Researcher: The target is a nuclear transport factor 2 family protein from Bacteroidota, or possibly one domain of it.

Target sequence: MNMYKTESEKIQEVIELYFTGLYKGKKELLEEAFHQKMQLFGDINGEPYYREVGDFLDGVAKRESPESLGEDFRMKILSLEILGNIAVTKLHVPMFEFNYFDYLLLHKINGKWTVVSKSFIHFEN

Starting nanobody: QLQLVESGGGLVQAGGSMRLSCAASRNIRYYWMGWHRQAPGKQRELVAKIAVRRITYADSVKGRFTISRDNTKNTVYLQMNSLKVEDTAVYYCAADDPARFEDYWGQGTQVTVSS

In silico complex, binder last:
Amino acid sequence: MNMYKTESEKIQEVIELYFTGLYKGKKELLEEAFHQKMQLFGDINGEPYYREVGDFLDGVAKRESPESLGEDFRMKILSLEILGNIAVTKLHVPMFEFNYFDYLLLHKINGKWTVVSKSFIHFEN
Amino acid sequence: QLQLVESGGGLVQAGGSMRLSCAASRNIRYYWMGWHRQAPGKQRELVAKIAVRRITYADSVKGRFTISRDNTKNTVYLQMNSLKVEDTAVYYCAADDPARFEDYWGQGTQVTVSS
């Protein structure tokens, strides 16, 4: 076990919780990654999207997950920038036959990285 | 919001064919569209679903029913061939936005298959 993880490695662990939570439809994993006041903004086919974190978590738990639909896991980090106790990451999140792209903002709070904001868009494959 | 109106139902003899249509009030390109049915005394069940490209059928209708969509007309179709008495039900058009966690339903159209 590596006891001295870099900040990048710590953030990547949080992003893996996010990916797994989305892929398996497990709100508990997303709750561990998200700040309780996290807000989600997005664009779906030119229409604005907004959700409070609780509504998003409940929605993910209710819908069929990418895993249950038999989709391959293909989510990946495109970029990660860290500036002290804040970070931004760009993610490619293929699911539901769309290419979702997320920007996540993260803060390190009490020694723990947490997602405080998500902004996303999707495109056809 | 999104409104769905089914048409094309009615009475048909077993072995016959029928095509249902579902007109949507706006662009359906990014919705998962589908048909469900509810026979008397039974729970509503999925018949067919079409996402962007992926199509899913209930086992009871595979090879007999075909779902399709025309995004330019905001319309979804269900072609039903080799109809059986057990296909008798109210058929509902549905639209599902998995990102918004919203679903929309039509009022239904009756399909009655007589022996």

Where is the site?

Modeller: It spans strands carrying target Ile44, Tyr49 and Glu124, helical residues such as Phe56 and Leu69, and loops bearing Arg63, Glu64 and Glu97. Numbering is sequential along each chain, with no antibody scheme. All structures and binding outcomes here are computational estimates, and none has been measured.

Researcher: The first trial is Arg29→Lys in the binder's CDR1. Is it predicted to lose affinity against the parent, meaning the best design so far?

Modeller: The starting design has no reliable pose, so Arg29's contacts are unknown. Predicted affinity is about the same, perhaps because lysine keeps the positive charge. The parent stays.

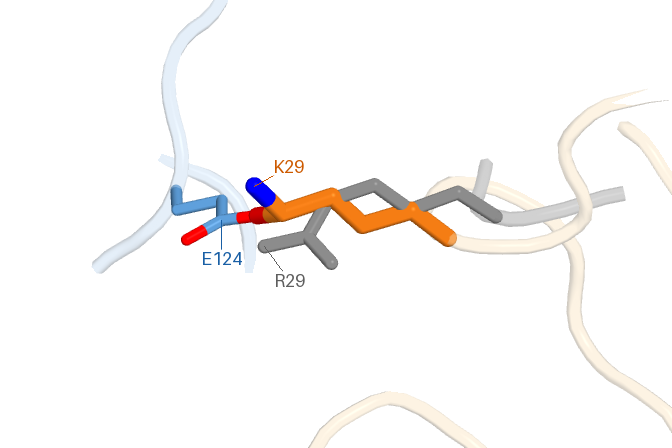
Arg29→Lys near target Glu124, with the old side chain gray, the new one orange and target residues blue. Here and below, any dashes link polar atoms that lie close in one sampled model; a bond that most other predictions lack is treated as absent in the text.

Researcher: Any predicted binding penalty from Phe101→Arg in CDR3?

Modeller: Yes, a penalty. Neither version is placed well enough to explain it, though the position may prefer a hydrophobic ring to a charge.

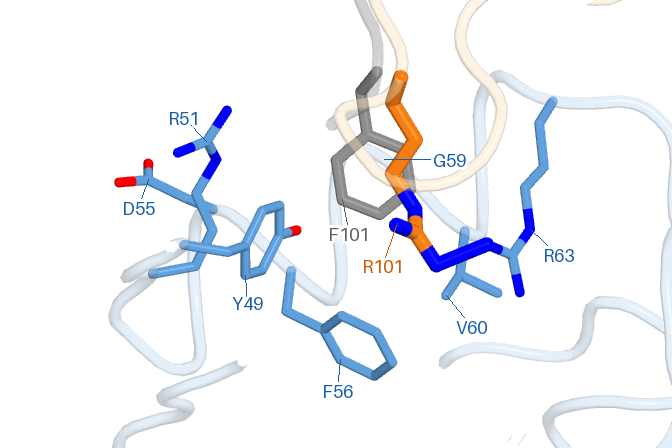
Phe101→Arg, with target residues including Phe56, Val60 and Arg63.

Researcher: How would Phe101→Trp change engagement with the target?

Modeller: It weakens predicted engagement. The pose is still uncertain, but aromatic character alone seems insufficient, and size or shape may matter too.

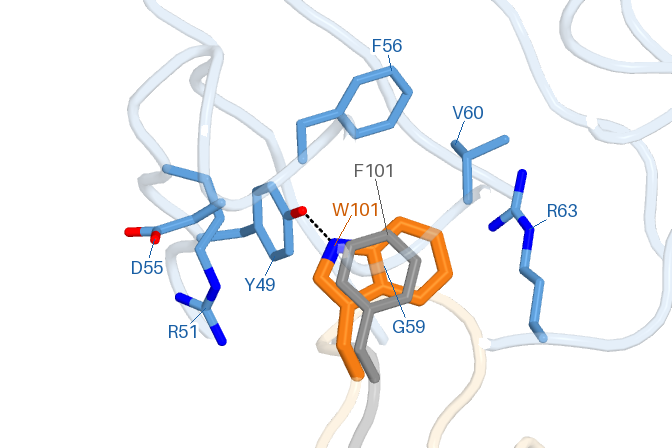
Phe101→Trp, with target residues including Phe56, Gly59 and Val60.

Researcher: Should Glu102→Tyr, also in CDR3, be considered a downgrade?

Modeller: Yes, a predicted downgrade. Losing the negative charge may be the cost, although there is no dependable pose to show it.

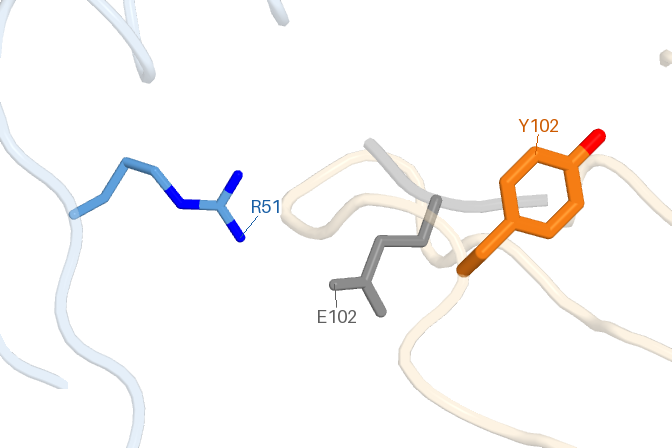
Glu102→Tyr with target Arg51.

Researcher: Does Arg100→Asp, in the same loop, lose predicted affinity?

Modeller: Yes, it does. Reversing the charge and shortening the side chain could each contribute, and the contacts remain unresolved.

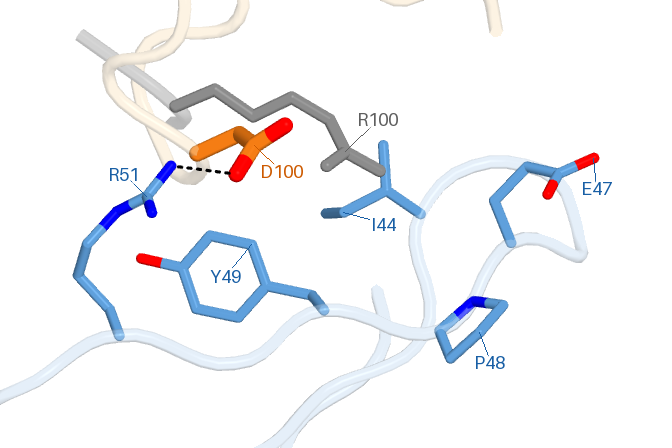
Arg100→Asp with target Ile44, Glu47, Pro48, Tyr49 and Arg51.

Researcher: Any penalty from Arg100→Lys?

Modeller: Yes, a computed penalty, again without a settled pose. Since lysine keeps the charge, arginine's reach or its flat, hydrogen-bonding guanidinium group probably matters.

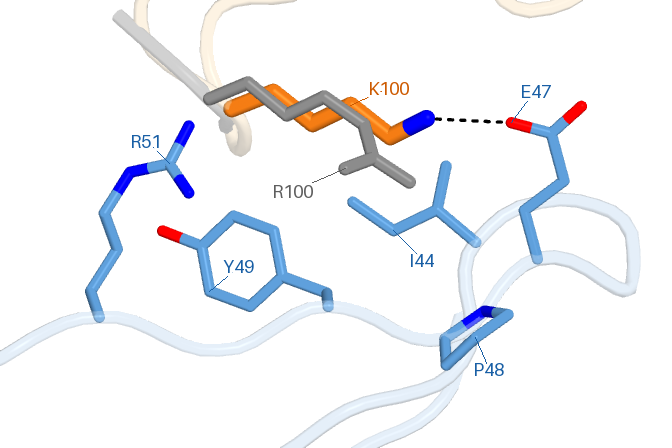
Arg100→Lys with target Ile44, Glu47, Pro48, Tyr49 and Arg51.

Researcher: How would Asn27→Ser in CDR1 affect engagement?

Modeller: Modelled engagement is essentially unchanged. No contacts can be assigned, but either small polar residue appears acceptable. The parent keeps Asn27.

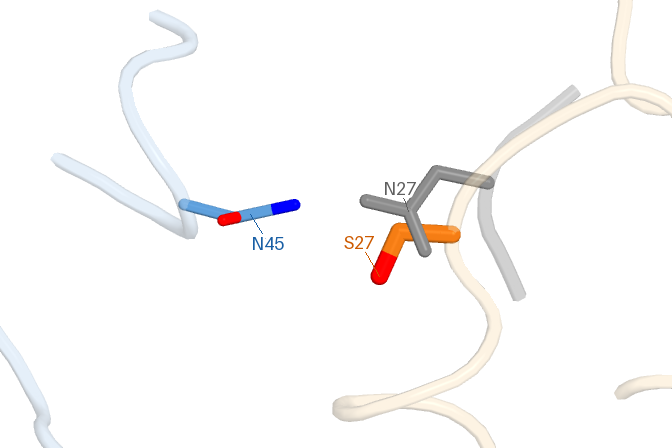
Asn27→Ser with target Asn45.

Researcher: Is Arg29→Asn in CDR1 a downgrade?

Modeller: No, it is predicted to be a lateral move and is not kept. In this uncertainly placed parent, the charge at binder position 29 seems dispensable.

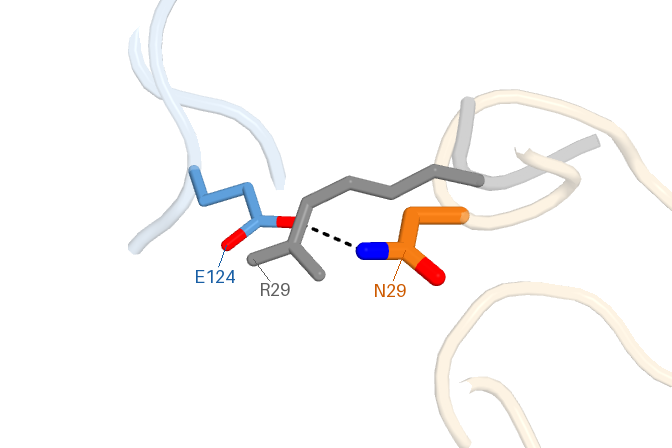
Arg29→Asn with target Glu124.

Researcher: Is Arg54→Asn in CDR2 expected to lose affinity?

Modeller: Yes, predicted affinity falls. With neither version reliably docked, no contact explains why this shorter, neutral, polar side chain fares worse.

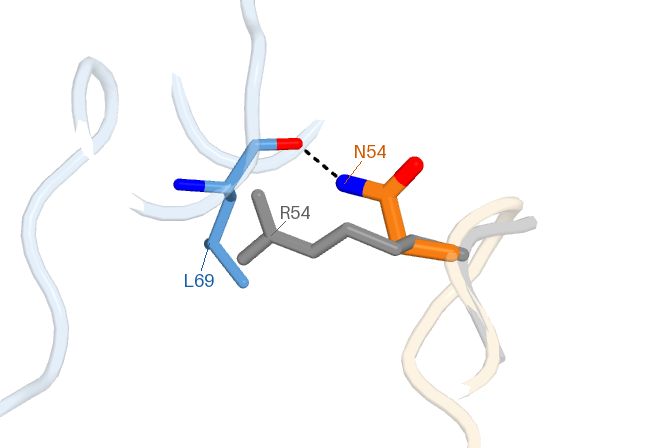
Arg54→Asn with target Leu69, the old binder laid onto the new pose.

Researcher: Any penalty from Val52→Ile, also in CDR2?

Modeller: None predicted, and no bonus either. One extra carbon seems tolerated, though the pose remains unclear. The starting design is still the parent.

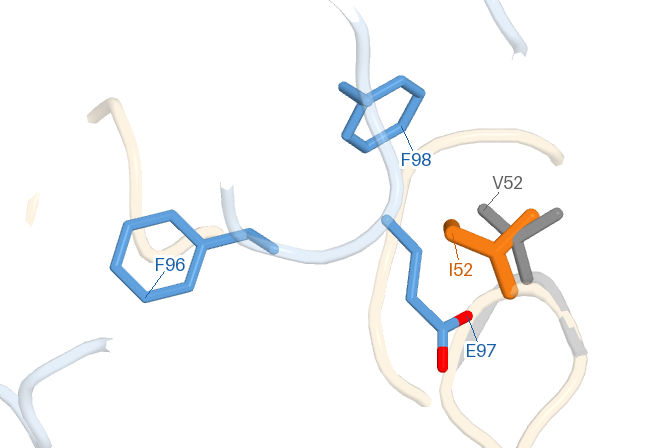
Val52→Ile with target Phe96, Glu97 and Phe98.

Researcher: How would Arg54→Val in CDR2 change engagement?

Modeller: Arg54's partners in the parent are unknown. The mutation greatly strengthens predicted engagement, and this variant becomes the parent. The binder now has a credible pose, with Val54 resting against target Leu69. Asparagine also removes the charge yet fares worse, so the likely benefit is a compact hydrophobic side chain meeting a hydrophobic partner.

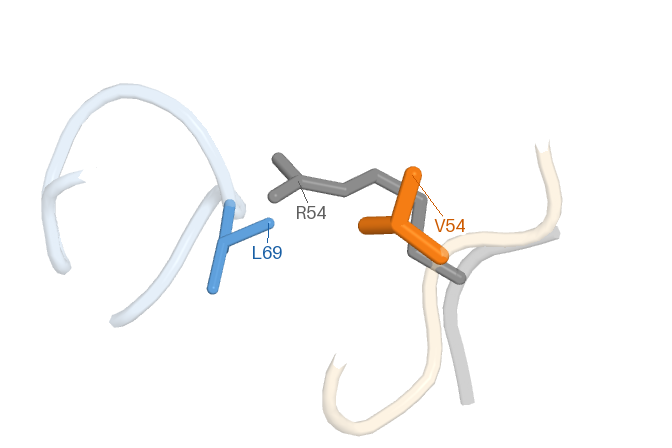
Arg54→Val with target Leu69, the old binder laid onto the new pose.

Researcher: Should Trp32→Asn in CDR1 count as a downgrade from this parent?

Modeller: Trp32 lies against target Arg63, Glu64, Leu69 and Phe96. Replacing it is a large predicted downgrade, and the binder can no longer be placed with confidence. A small amide probably cannot replace the broad indole surface spanning those residues.

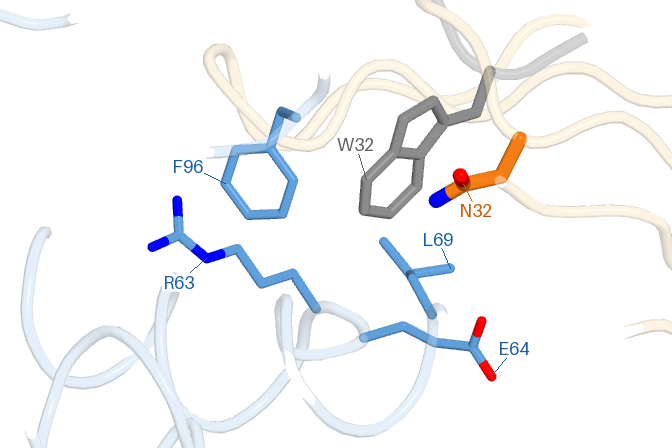
Trp32→Asn with target Arg63, Glu64, Leu69 and Phe96.

Researcher: Does Asp96→Tyr in the binder's CDR3 lose predicted affinity?

Modeller: Asp96 has no consistent partner on the target. The variant gains predicted affinity and becomes the parent, keeping Val54. Tyr96 packs against target Arg63. Aromatic rings pair well with arginine's flat, charged group, which may explain the gain.

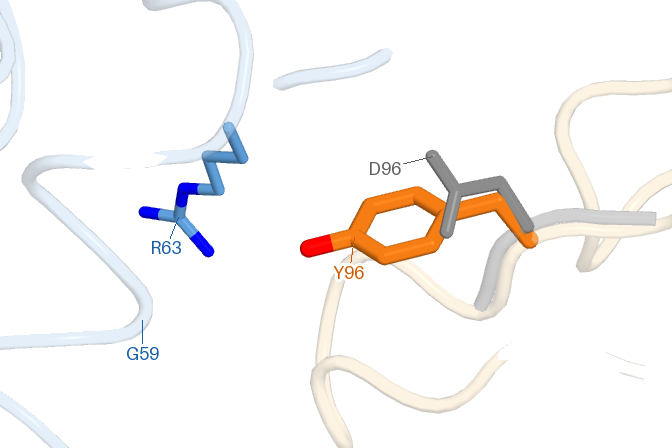
Asp96→Tyr with target Gly59 and Arg63.

Researcher: Any penalty from Arg29→Tyr in CDR1?

Modeller: In this parent, Arg29 touches target Glu124 and forms a salt bridge with it. There is a predicted penalty. Tyr29 hydrogen-bonds to the backbone of target Glu97 and contacts Phe98 and Glu124, but the salt bridge is gone. That loss may be the cost, although neutral asparagine is tolerated in the starting design, so the charge may matter only in this parent, or tyrosine's bulk may be responsible.

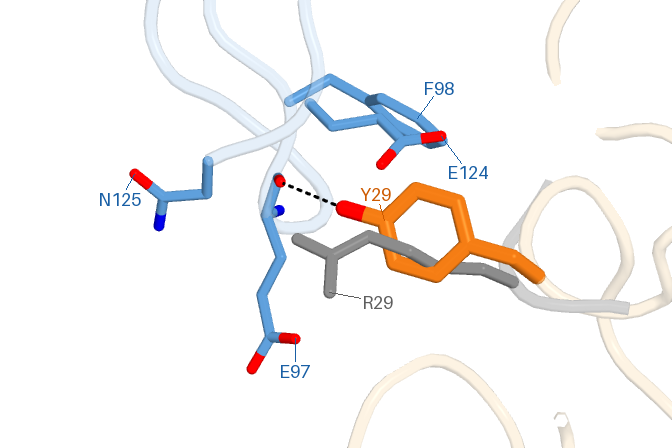
Arg29→Tyr with target Glu97, Phe98, Glu124 and Asn125.

Researcher: What would Arg53→Tyr in CDR2 do to engagement?

Modeller: Arg53 sits against target Glu97 in a salt bridge. The mutation weakens modelled engagement. Tyr53 still touches Glu97 but cannot pair with its charge, and binder Val52 loses contact with target Leu69. This acidic spot probably prefers a positive partner.

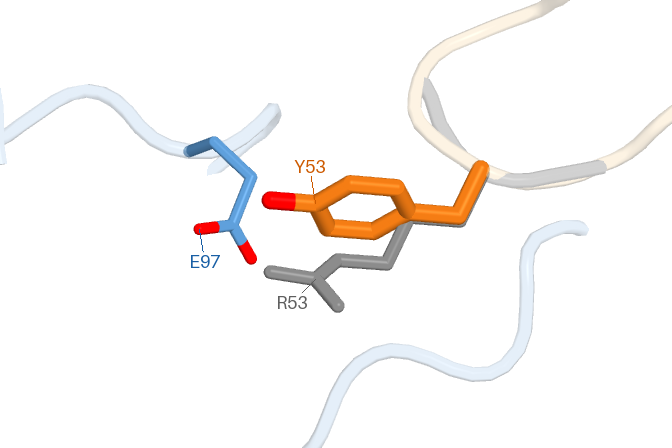
Arg53→Tyr with target Glu97.

Researcher: Is Trp32→Asn a downgrade when the parent carries Tyr96?

Modeller: Trp32 still contacts target Arg63, Glu64, Leu69 and Phe96, and the prediction is again a large downgrade. Asn32 only grazes Glu64 and Leu69. Binder Val52 gains a contact with target Glu71, but binder Ala51 loses target Leu69, and binder Arg53 loses both its packing and its salt bridge with target Glu97. The tryptophan may therefore also help keep CDR2 seated.

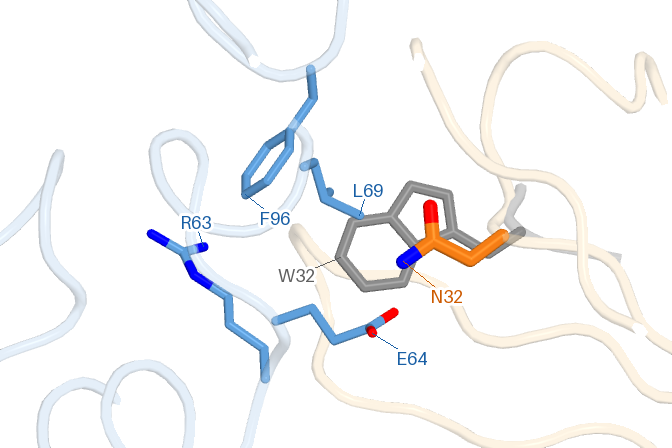
Trp32→Asn with target Arg63, Glu64, Leu69 and Phe96.

Researcher: Does Ala51→Val in CDR2 lose predicted affinity?

Modeller: Ala51 touches target Leu69. The variant gains predicted affinity and becomes the parent. Val51 keeps that contact and also reaches target Glu64, so it probably fills the space better.

Other contacts shift too. Binder Tyr30 gains packing against target Ile44 but loses hydrogen bonds to Asn45 and Glu124. Binder Tyr31 now hydrogen-bonds to target Asn45, and binder Arg100 to the backbone of target Ile44, while binder Trp32 loses touch with target Leu69. The benefit may not be purely local.

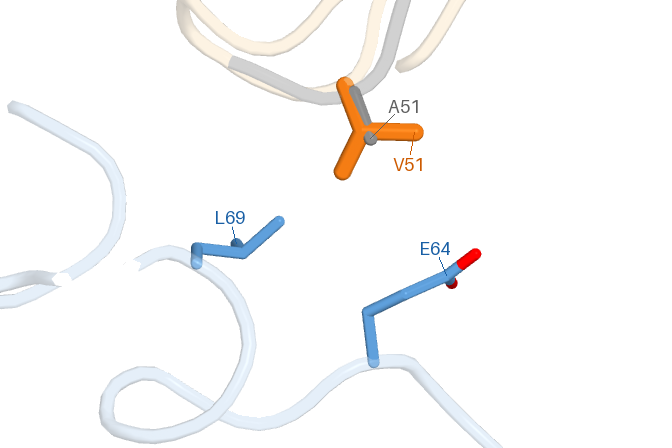
Ala51→Val with target Glu64 and Leu69.

Researcher: Which design ranks best overall?

Modeller: The one carrying Arg54→Val, Asp96→Tyr and Ala51→Val. It ranks far above the start, with a confidently predicted interface.

Its sequence: QLQLVESGGGLVQAGGSMRLSCAASRNIRYYWMGWHRQAPGKQRELVAKIVVRVITYADSVKGRFTISRDNTKNTVYLQMNSLKVEDTAVYYCAAYDPARFEDYWGQGTQVTVSS

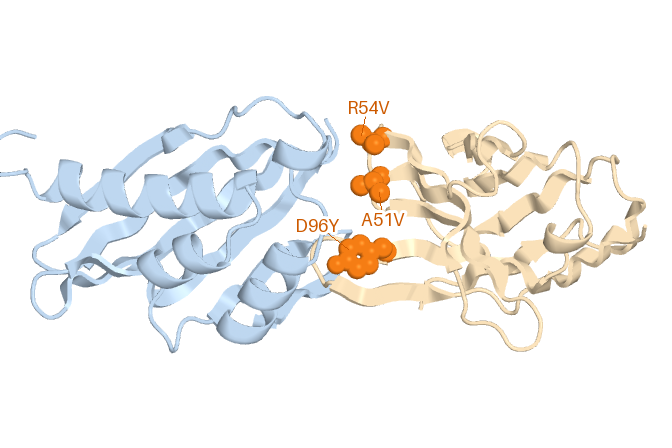
The whole final complex, with the target pale blue, the binder pale orange and side chains that differ from the start as orange spheres.

Researcher: What does this target want from a binder?

Modeller: The predictions favor compact hydrophobic side chains around target Leu69, supplied by binder Val51, Val52 and Val54. They also favor aromatic rings around target Arg63, from binder Trp32, Tyr96 and Phe101. Trp32 additionally covers target Glu64 and Phe96, while Phe101 lies on the helical patch of target Phe56, Gly59 and Val60.

Arginine is favored at binder position 100, where it hydrogen-bonds to the backbone of target Ile44, Glu47 and Pro48, a network lysine probably cannot reproduce. Salt bridges join binder Arg53 to target Glu97, binder Arg29 to target Glu124, and binder Glu102 to target Arg51. Binder Arg26 and Lys49 pair with target Glu47 and Glu64 respectively, though no trial tests them.

On the binder, the predictions argue against arginine or asparagine at 54, tyrosine at 29, 53 or 102, aspartate or lysine at 100, and arginine or tryptophan at 101. They argue especially strongly against trading Trp32's broad ring for a small polar side chain such as asparagine.